# Side-chain swaps in a nanobody against a DUF4286 protein

The starting design was a 116-residue nanobody (VHH), modelled against the strands of a DUF4286 domain-containing protein from Cytophagales.

Target sequence: MILYNETVSVDNTVADEWLQWMKEVHIPTVMETGFFLSNQISRLMHEVANDGTTYAVQYTCRSLDDLEEYQREHASEIDSRHDQRYQGKYVVFRSMLEVVAKDVERK

Starting nanobody: QLQLVESGGGLVQAGGSLRLSCTASGSTLNMGWFRQGPGKEREFVAVIDLQTGNIYYVDSVKGRFTISRDNAKNTLYLQMNSLKSEDTAVYYCAALSAFDIGRIYWGKGTRVTVSS

This is the structural model for those sequences.
């Protein structure tokens, strides 16, 4: 299982509106492609000398092959829609991590 | 903390070339170049995904700029050819640390001025 991570720094003037659009439009669009099992968006709590707000947008995918197919088939179009809306107001870096252990249940 | 140090900026005439360098103090997952021109917002220029080797450019620099990396020196380069006055900006190196994927690290920037 692969964790697809997007670390996004968003200009403070649009950060609240961006977060709403991410939750209501962008993330659902990514999930509708059928390549991802789950998602999570988190905000960095302790910004250091930054004029933006940093979020981690994370998706889980079954395999690297599935993620690579998403990147070939959908990522360019989906990312272009985000860029058309927020060009100049954000920075994103992407990374892929292998999930080697997970514990989601507690008593 | 990851430190990024840029160099290679300066004054150059239109049509000229410059090579920018950025040396990272630790392991990175991505590195890239961004720029901010006078009175403009910060703009993505180029990024290399070090996990895949994939390279991305903003359309306005495609065919003129080349991003590359020297792994032995832990240094990112931006070769800028056929420079135009609109390329005048402060150029920033940015990176995602391999040890803190929730944070983007920035250099202090290096100034590039393209005269006509």
């Amino acid at each position: 299982m692969i964790l697809y991570n997007e670390t996004v720094s968003v200009d403070n003037t649009v950060a609240d509106e961006w977060l709403q659009w991410m939750k209501e439009v962008h993330i659902p669009t990514v999930m509708e492609t059928g390549f991802f099992l789950s998602n999570q968006i988190s905000r960095l709590m302790h910004e250091v000398a930054n004029d933006g707000t940093t979020y981690a947008v994370q998706y889980t995918c079954r395999s690297l092959d599935d993620l690579e197919e998403y990147q070939r088939e959908h990522a360019s179009e989906i990312d272009s829609r985000h860029d058309q809306r927020y060009q100049g107001k954000y920075v994103v870096f992407r990374s892929m991590l292998e999930v080697v252990a997970k514990d989601v249940e507690r008593k | 903390q990851l430190q990024l140090v840029e160099s290679g900026g300066g004054l150059v005439q239109a049509g000229g070339s410059l090579r920018l360098s950025c040396t990272a103090s630790g392991s990175t997952l991505n590195m890239g170049w961004f720029r901010q021109g006078p009175g403009k917002e910060r703009e993505f220029v180029a990024v290399i995904d070090l996990q895949t080797g994939n390279i991305y450019y903003v359309d306005s620099v495609k065919g003129r700029f080349t991003i590359s990396r020297d792994n032995a020196k832990n240094t990112l380069y931006l070769q800028m050819n056929s420079l135009k006055s609109e390329d005048t900006a402060v150029y920033y190196c940015a990176a995602l640390s391999a040890f803190d994927i929730g944070r983007i690290y920035w250099g202090k920037g290096t100034r590039v001025t393209v005269s006509s």

Every structure and binding outcome here was computed, not measured. Residues are numbered sequentially along each chain, without an antibody numbering scheme.

The nanobody surrounded the target's Phe93 with Asn30, Phe34, Val47, Ala94, Leu96 and Ile104. Farther out, its Gln51 hydrogen-bonded to the backbone of target Met96, the backbone of its Ile101 hydrogen-bonded to target Thr7, and its Glu41 formed a salt bridge with target Lys89. Each new design was built from the best so far, the incumbent, and compared with it.

1. I104D put a charge in place of an isoleucine that rested against the target's Thr7 and Phe93. With it in place, the binder was predicted to bind worse. No reliable pose emerged, probably because aspartate is costly to bury beside an aromatic ring.

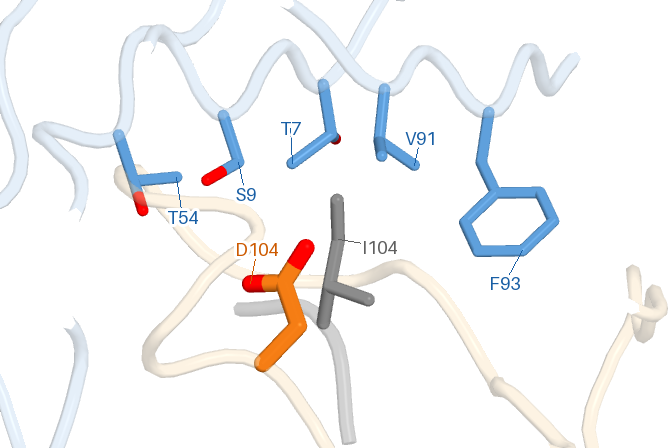
I104D laid onto the earlier design's pose, with the old side chain gray, the new one orange, and target Thr7, Ser9, Thr54, Val91 and Phe93 blue. Throughout, dashed lines are the polar contacts of just the one model drawn; the description keeps to bonds found in a majority of the models.

2. I104V shortened the same isoleucine, over target Thr7 and Phe93, by one carbon. This form was expected to grip the target less tightly. Its placement was also uncertain, suggesting that the position needed isoleucine's reach as well as its hydrophobicity.

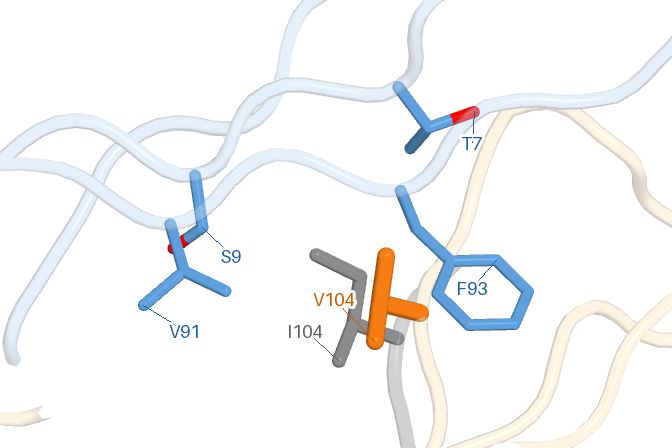
I104V beside target Thr7, Ser9, Val91 and Phe93.

3. Consider L29N, which replaced a leucine lying against the target's Ser95 with an amide of similar size. It hurt predicted binding. The complex could not be modelled with confidence, perhaps because leucine's nonpolar bulk had supported that contact or the binder's own loop.

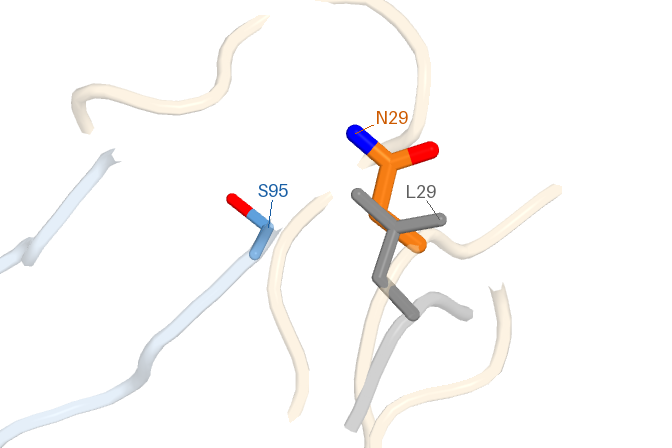
L29N beside target Ser95.

4. D49Y + G102S changed two residues with only glancing contacts, Asp49 near target Arg94 and Gly102 near target Thr7, Leu44 and Thr54. With both in place, the binder was predicted to bind better, and it became the incumbent. Tyr49 now lay against target Arg94, Ser102 only grazed the same neighbours, and the binder's Gln51 lost its packing against target Ser95. An aromatic ring suits arginine's long, flat-ended side chain, but this design alone could not divide the credit.

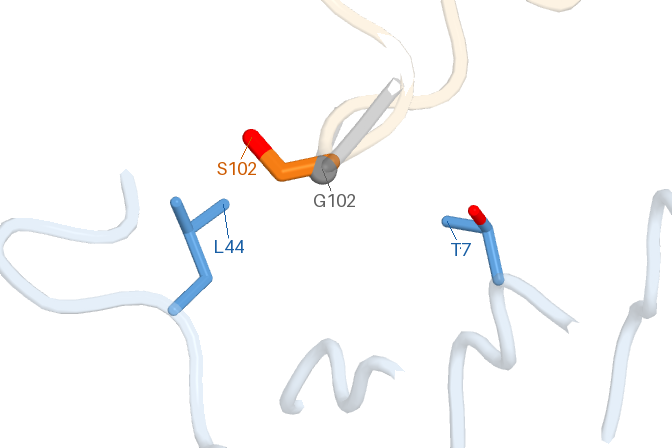
G102S beside target Thr7 and Leu44.

5. G32E + L96F enlarged a glycine that skimmed the target's Phe93 and a leucine that covered its Thr7 and Phe93. This form was computed to grip far less tightly. It had no dependable pose, and either a buried charge or crowding around the ring could have been responsible.

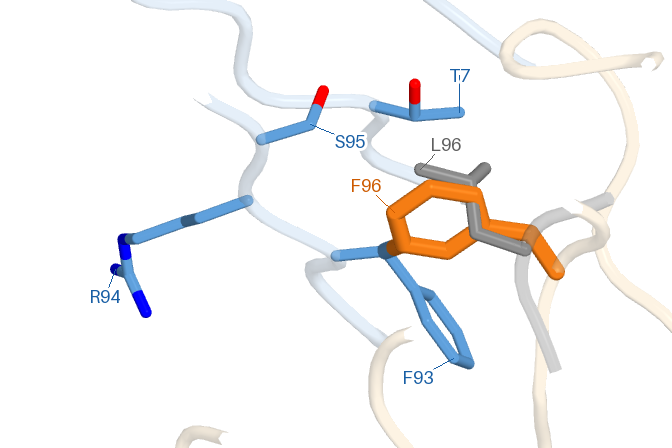
L96F beside target Thr7, Phe93, Arg94 and Ser95.

6. Next came N30A, trimming an asparagine that touched target Phe93 and hydrogen-bonded to the backbone of target Arg94. It helped predicted binding greatly and was carried forward. Ala30 gave up the hydrogen bond but kept its contact with Phe93, which the binder's Tyr49 now reached too. The small methyl group probably left room for the tyrosine to settle, a gain that seems to have outweighed the lost bond.

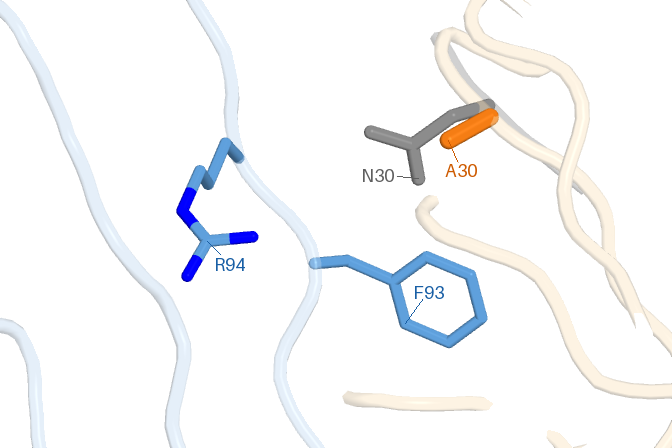
N30A beside target Phe93 and Arg94.

7. A94D added a carboxylate to a binder alanine that sat against the target's Phe93. With this swap, the binder was predicted to bind far worse. Asp94 still met the ring, but the binder's Phe34 no longer did. The larger, charged side chain likely disturbed the hydrophobic cluster.

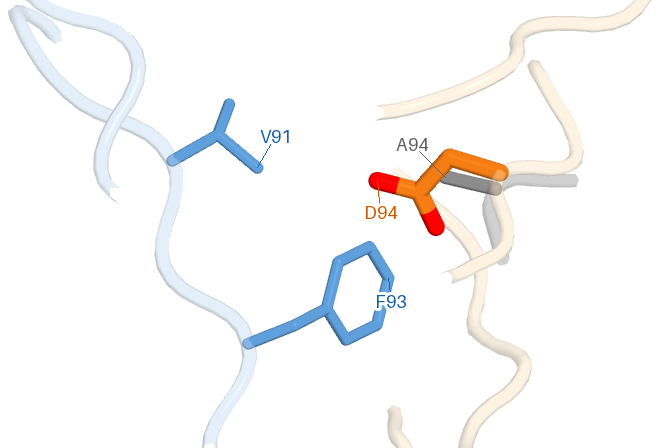
A94D beside target Val91 and Phe93.

8. I101P replaced an isoleucine whose side chain contacted target Asn5 and Leu97 and whose backbone hydrogen-bonded to target Thr7. The proline form was expected to hold less tightly. The backbone bond survived but both side-chain contacts vanished, presumably because proline's compact ring could not reach as far.

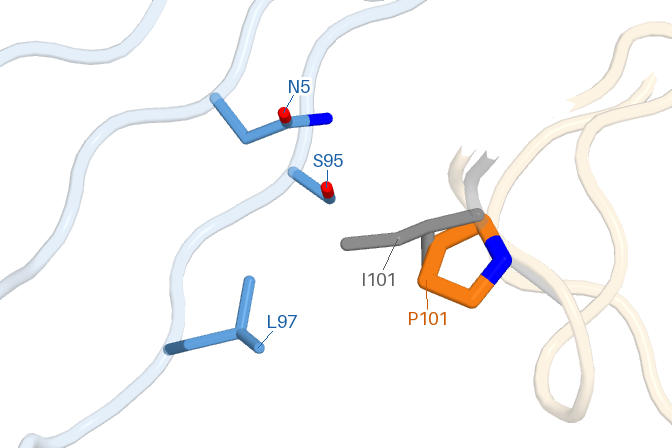
I101P beside target Asn5, Ser95 and Leu97.

9. Take I101L, which moved the branch point of that same side chain next to target Asn5 and Leu97. It weakened modelled binding. Leu101 kept the bond to target Thr7 and the Leu97 contact, but missed Asn5. The two residues are isomers, so shape appeared to matter beyond hydrophobicity.

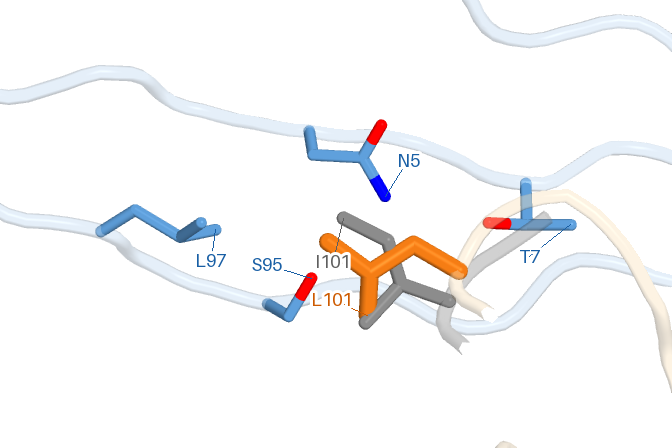
I101L beside target Asn5, Thr7, Ser95 and Leu97.

10. Y49D restored the original aspartate where tyrosine leaned on the target's Phe93 and Arg94. With it in place, the binder was computed to bind far worse. Asp49 merely brushed Arg94. Because the binder's Ala30 and Ser102 stayed, this isolated the tyrosine's value in the incumbent, which probably came from its ring covering both target residues.

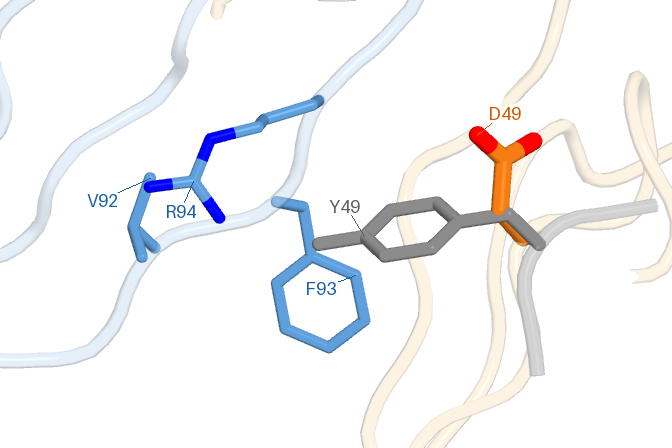
Y49D beside target Val92, Phe93 and Arg94.

11. I101R put a long, charged side chain where isoleucine met target Asn5 and Leu97. This form was predicted to grip less tightly. Only the backbone bond to target Thr7 remained, suggesting that flexible arginine could not reproduce isoleucine's compact, nonpolar fit.

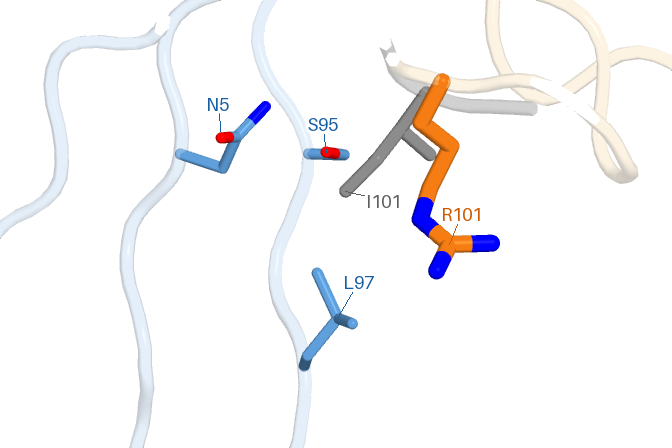
I101R beside target Asn5, Ser95 and Leu97.

12. Then there was S102N, enlarging a serine in light contact with target Thr7, Leu44 and Thr54. It left predicted binding about the same, and the incumbent kept its serine. Asn102 skimmed those residues and target Ala56, while the binder's Ile101 lost its contact with target Asn5. That contact alone therefore seems unlikely to explain the preference for isoleucine at 101.

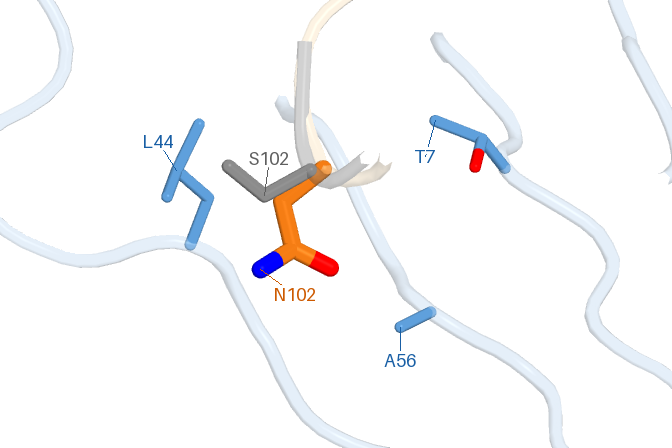
S102N beside target Thr7, Leu44 and Ala56.

13. Y49L + A94P replaced the tyrosine on target Phe93 and Arg94, along with an alanine that also touched Phe93. With the pair in place, the binder was expected to bind far worse. No convincing pose was found. Losing the aromatic ring or distorting a binder strand with proline could each account for that.

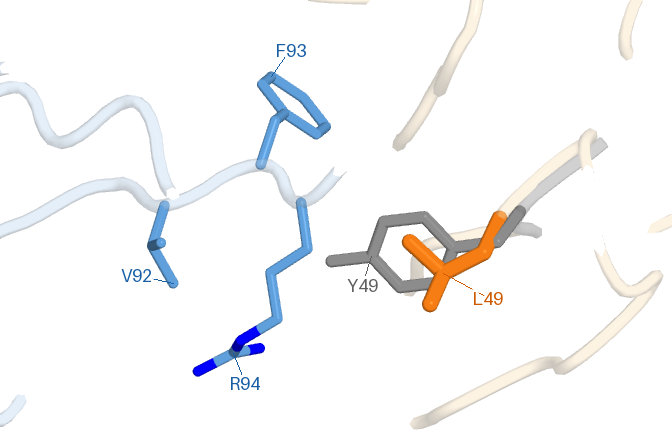
Y49L beside target Val92, Phe93 and Arg94.

14. V47Y introduced a ring where a valine nestled against the target's Phe93. This form's modelled grip was far weaker. It could not be placed reliably, and the likeliest reading is that a space suited to valine could not hold tyrosine.

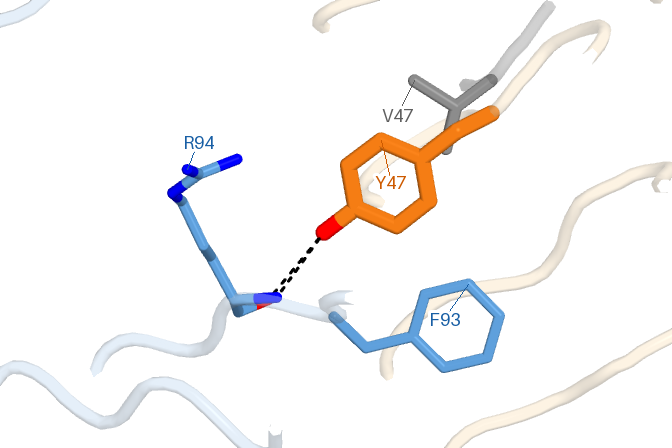
V47Y beside target Phe93 and Arg94.

15. Consider Q51V, which replaced a glutamine that lay along target Met96 and hydrogen-bonded to its backbone. It hurt predicted binding badly and left the pose uncertain. Valine is shorter and has no side-chain hydrogen-bonding group, so the swap may have removed a polar anchor.

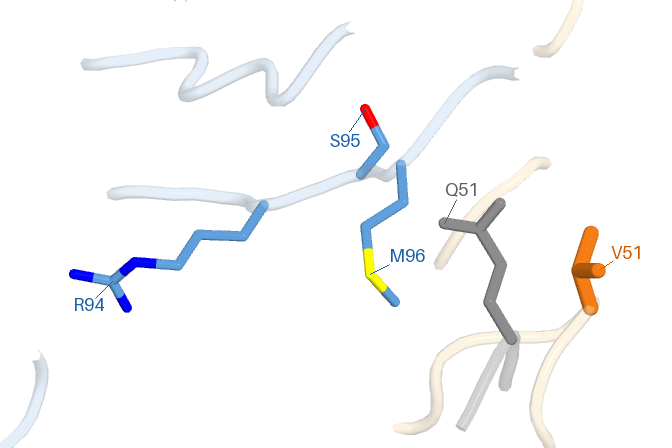
Q51V beside target Arg94, Ser95 and Met96.

16. F99S exchanged a phenylalanine that had no consistent target contact for a small polar residue. With it in place, the binder was predicted to bind better and became the incumbent. Ser99 made no lasting contact either, but the binder's Tyr49 gained a hydrogen bond to the backbone of target Arg94. The effect was presumably indirect, and the contacts do not show how it arose.

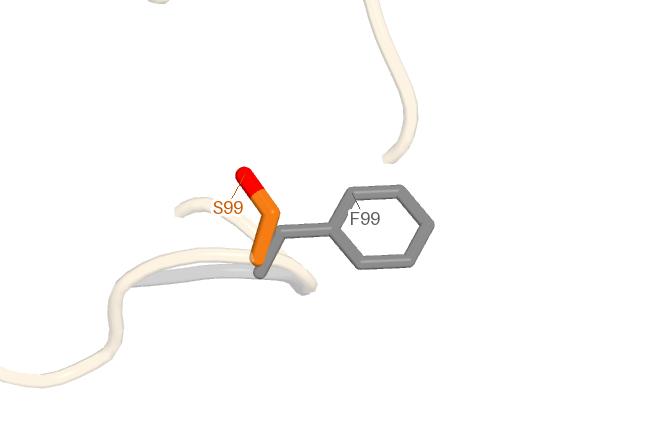
F99S, with no target residue close enough to be drawn.

17. L29S + L96F changed two leucines, the first by now only grazing target Ser95 and the second resting on target Thr7 and Phe93. This form was computed to grip far less tightly, with no trustworthy pose. L96F also appeared in design 5, making crowding a reasonable suspect, but a second swap clouded the result both times.

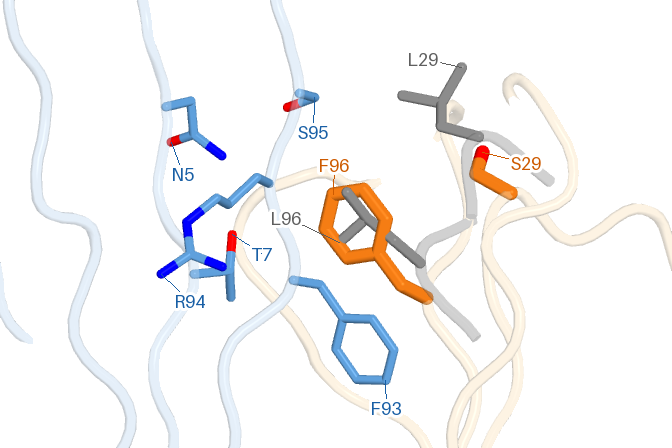
L29S + L96F beside target Asn5, Thr7, Phe93, Arg94 and Ser95.

18. Take L96D, which made that leucine over target Thr7 and Phe93 shorter and charged. It reduced predicted binding. Asp96 kept Phe93 but lost Thr7, and the binder's Tyr49 lost its bond to the backbone of target Arg94. Leucine's nonpolar span probably suited the job of bridging Thr7 and Phe93.

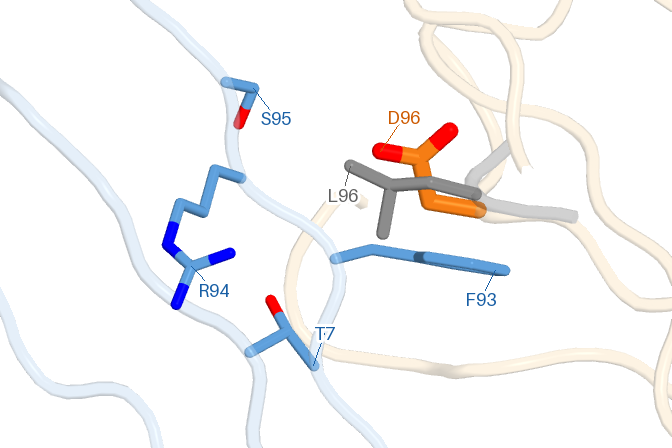
L96D beside target Thr7, Phe93, Arg94 and Ser95.

19. A30N + G32D restored asparagine where alanine touched the target's Phe93, and put a charge at the glycine that just reached that ring. With both in place, the binder was predicted to bind far worse. No reliable pose emerged. Undoing the earlier gain and pressing a carboxylate toward the ring may both have contributed.

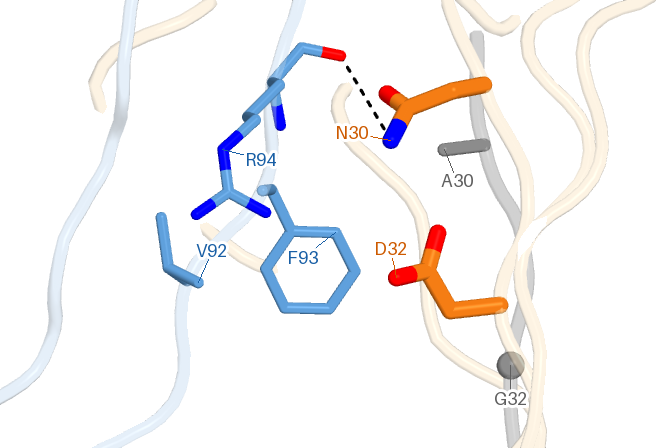
A30N + G32D beside target Val92, Phe93 and Arg94.

The best overall was design 16, carrying N30A + D49Y + F99S + G102S. Its interface was modelled with confidence, and it was predicted to bind far better than the starting nanobody.

Final nanobody: QLQLVESGGGLVQAGGSLRLSCTASGSTLAMGWFRQGPGKEREFVAVIYLQTGNIYYVDSVKGRFTISRDNAKNTLYLQMNSLKSEDTAVYYCAALSASDISRIYWGKGTRVTVSS

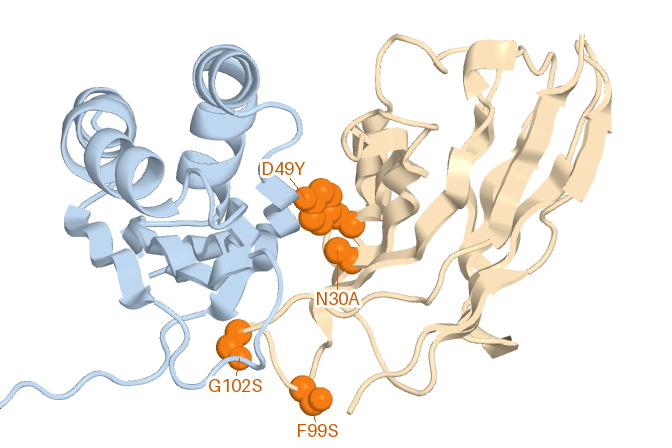
The whole final complex, with the target pale blue, the binder pale orange and the side chains that differ from the start as orange spheres.

Against this target, the predictions favor a close, uncharged enclosure for its Phe93. The binder supplied small alanines at 30 and 94, aliphatic Val47, Leu96 and Ile104, and aromatic Phe34 and Tyr49, the last also lying against target Arg94 and hydrogen-bonding to its backbone. Around that core, they favor glutamine at binder position 51 to reach the backbone of target Met96, isoleucine at 101 beside target Leu97, and serine over phenylalanine at 99. Position 102 accepted serine or asparagine. The binder's Glu41, Arg103 and Trp106 contacted target Lys89, Leu44 and Val91 respectively, but were never varied.

The predictions argue against aspartate at binder positions 49, 94, 96 and 104, a bulky ring at 47, and asparagine at 29. Acids at 32 and phenylalanine at 96 are also suspect, though they were only tried alongside other swaps. Even conservative replacements of the isoleucines at 101 and 104 lowered predicted binding, so a side chain here appears to need the matching shape as well as the matching chemistry.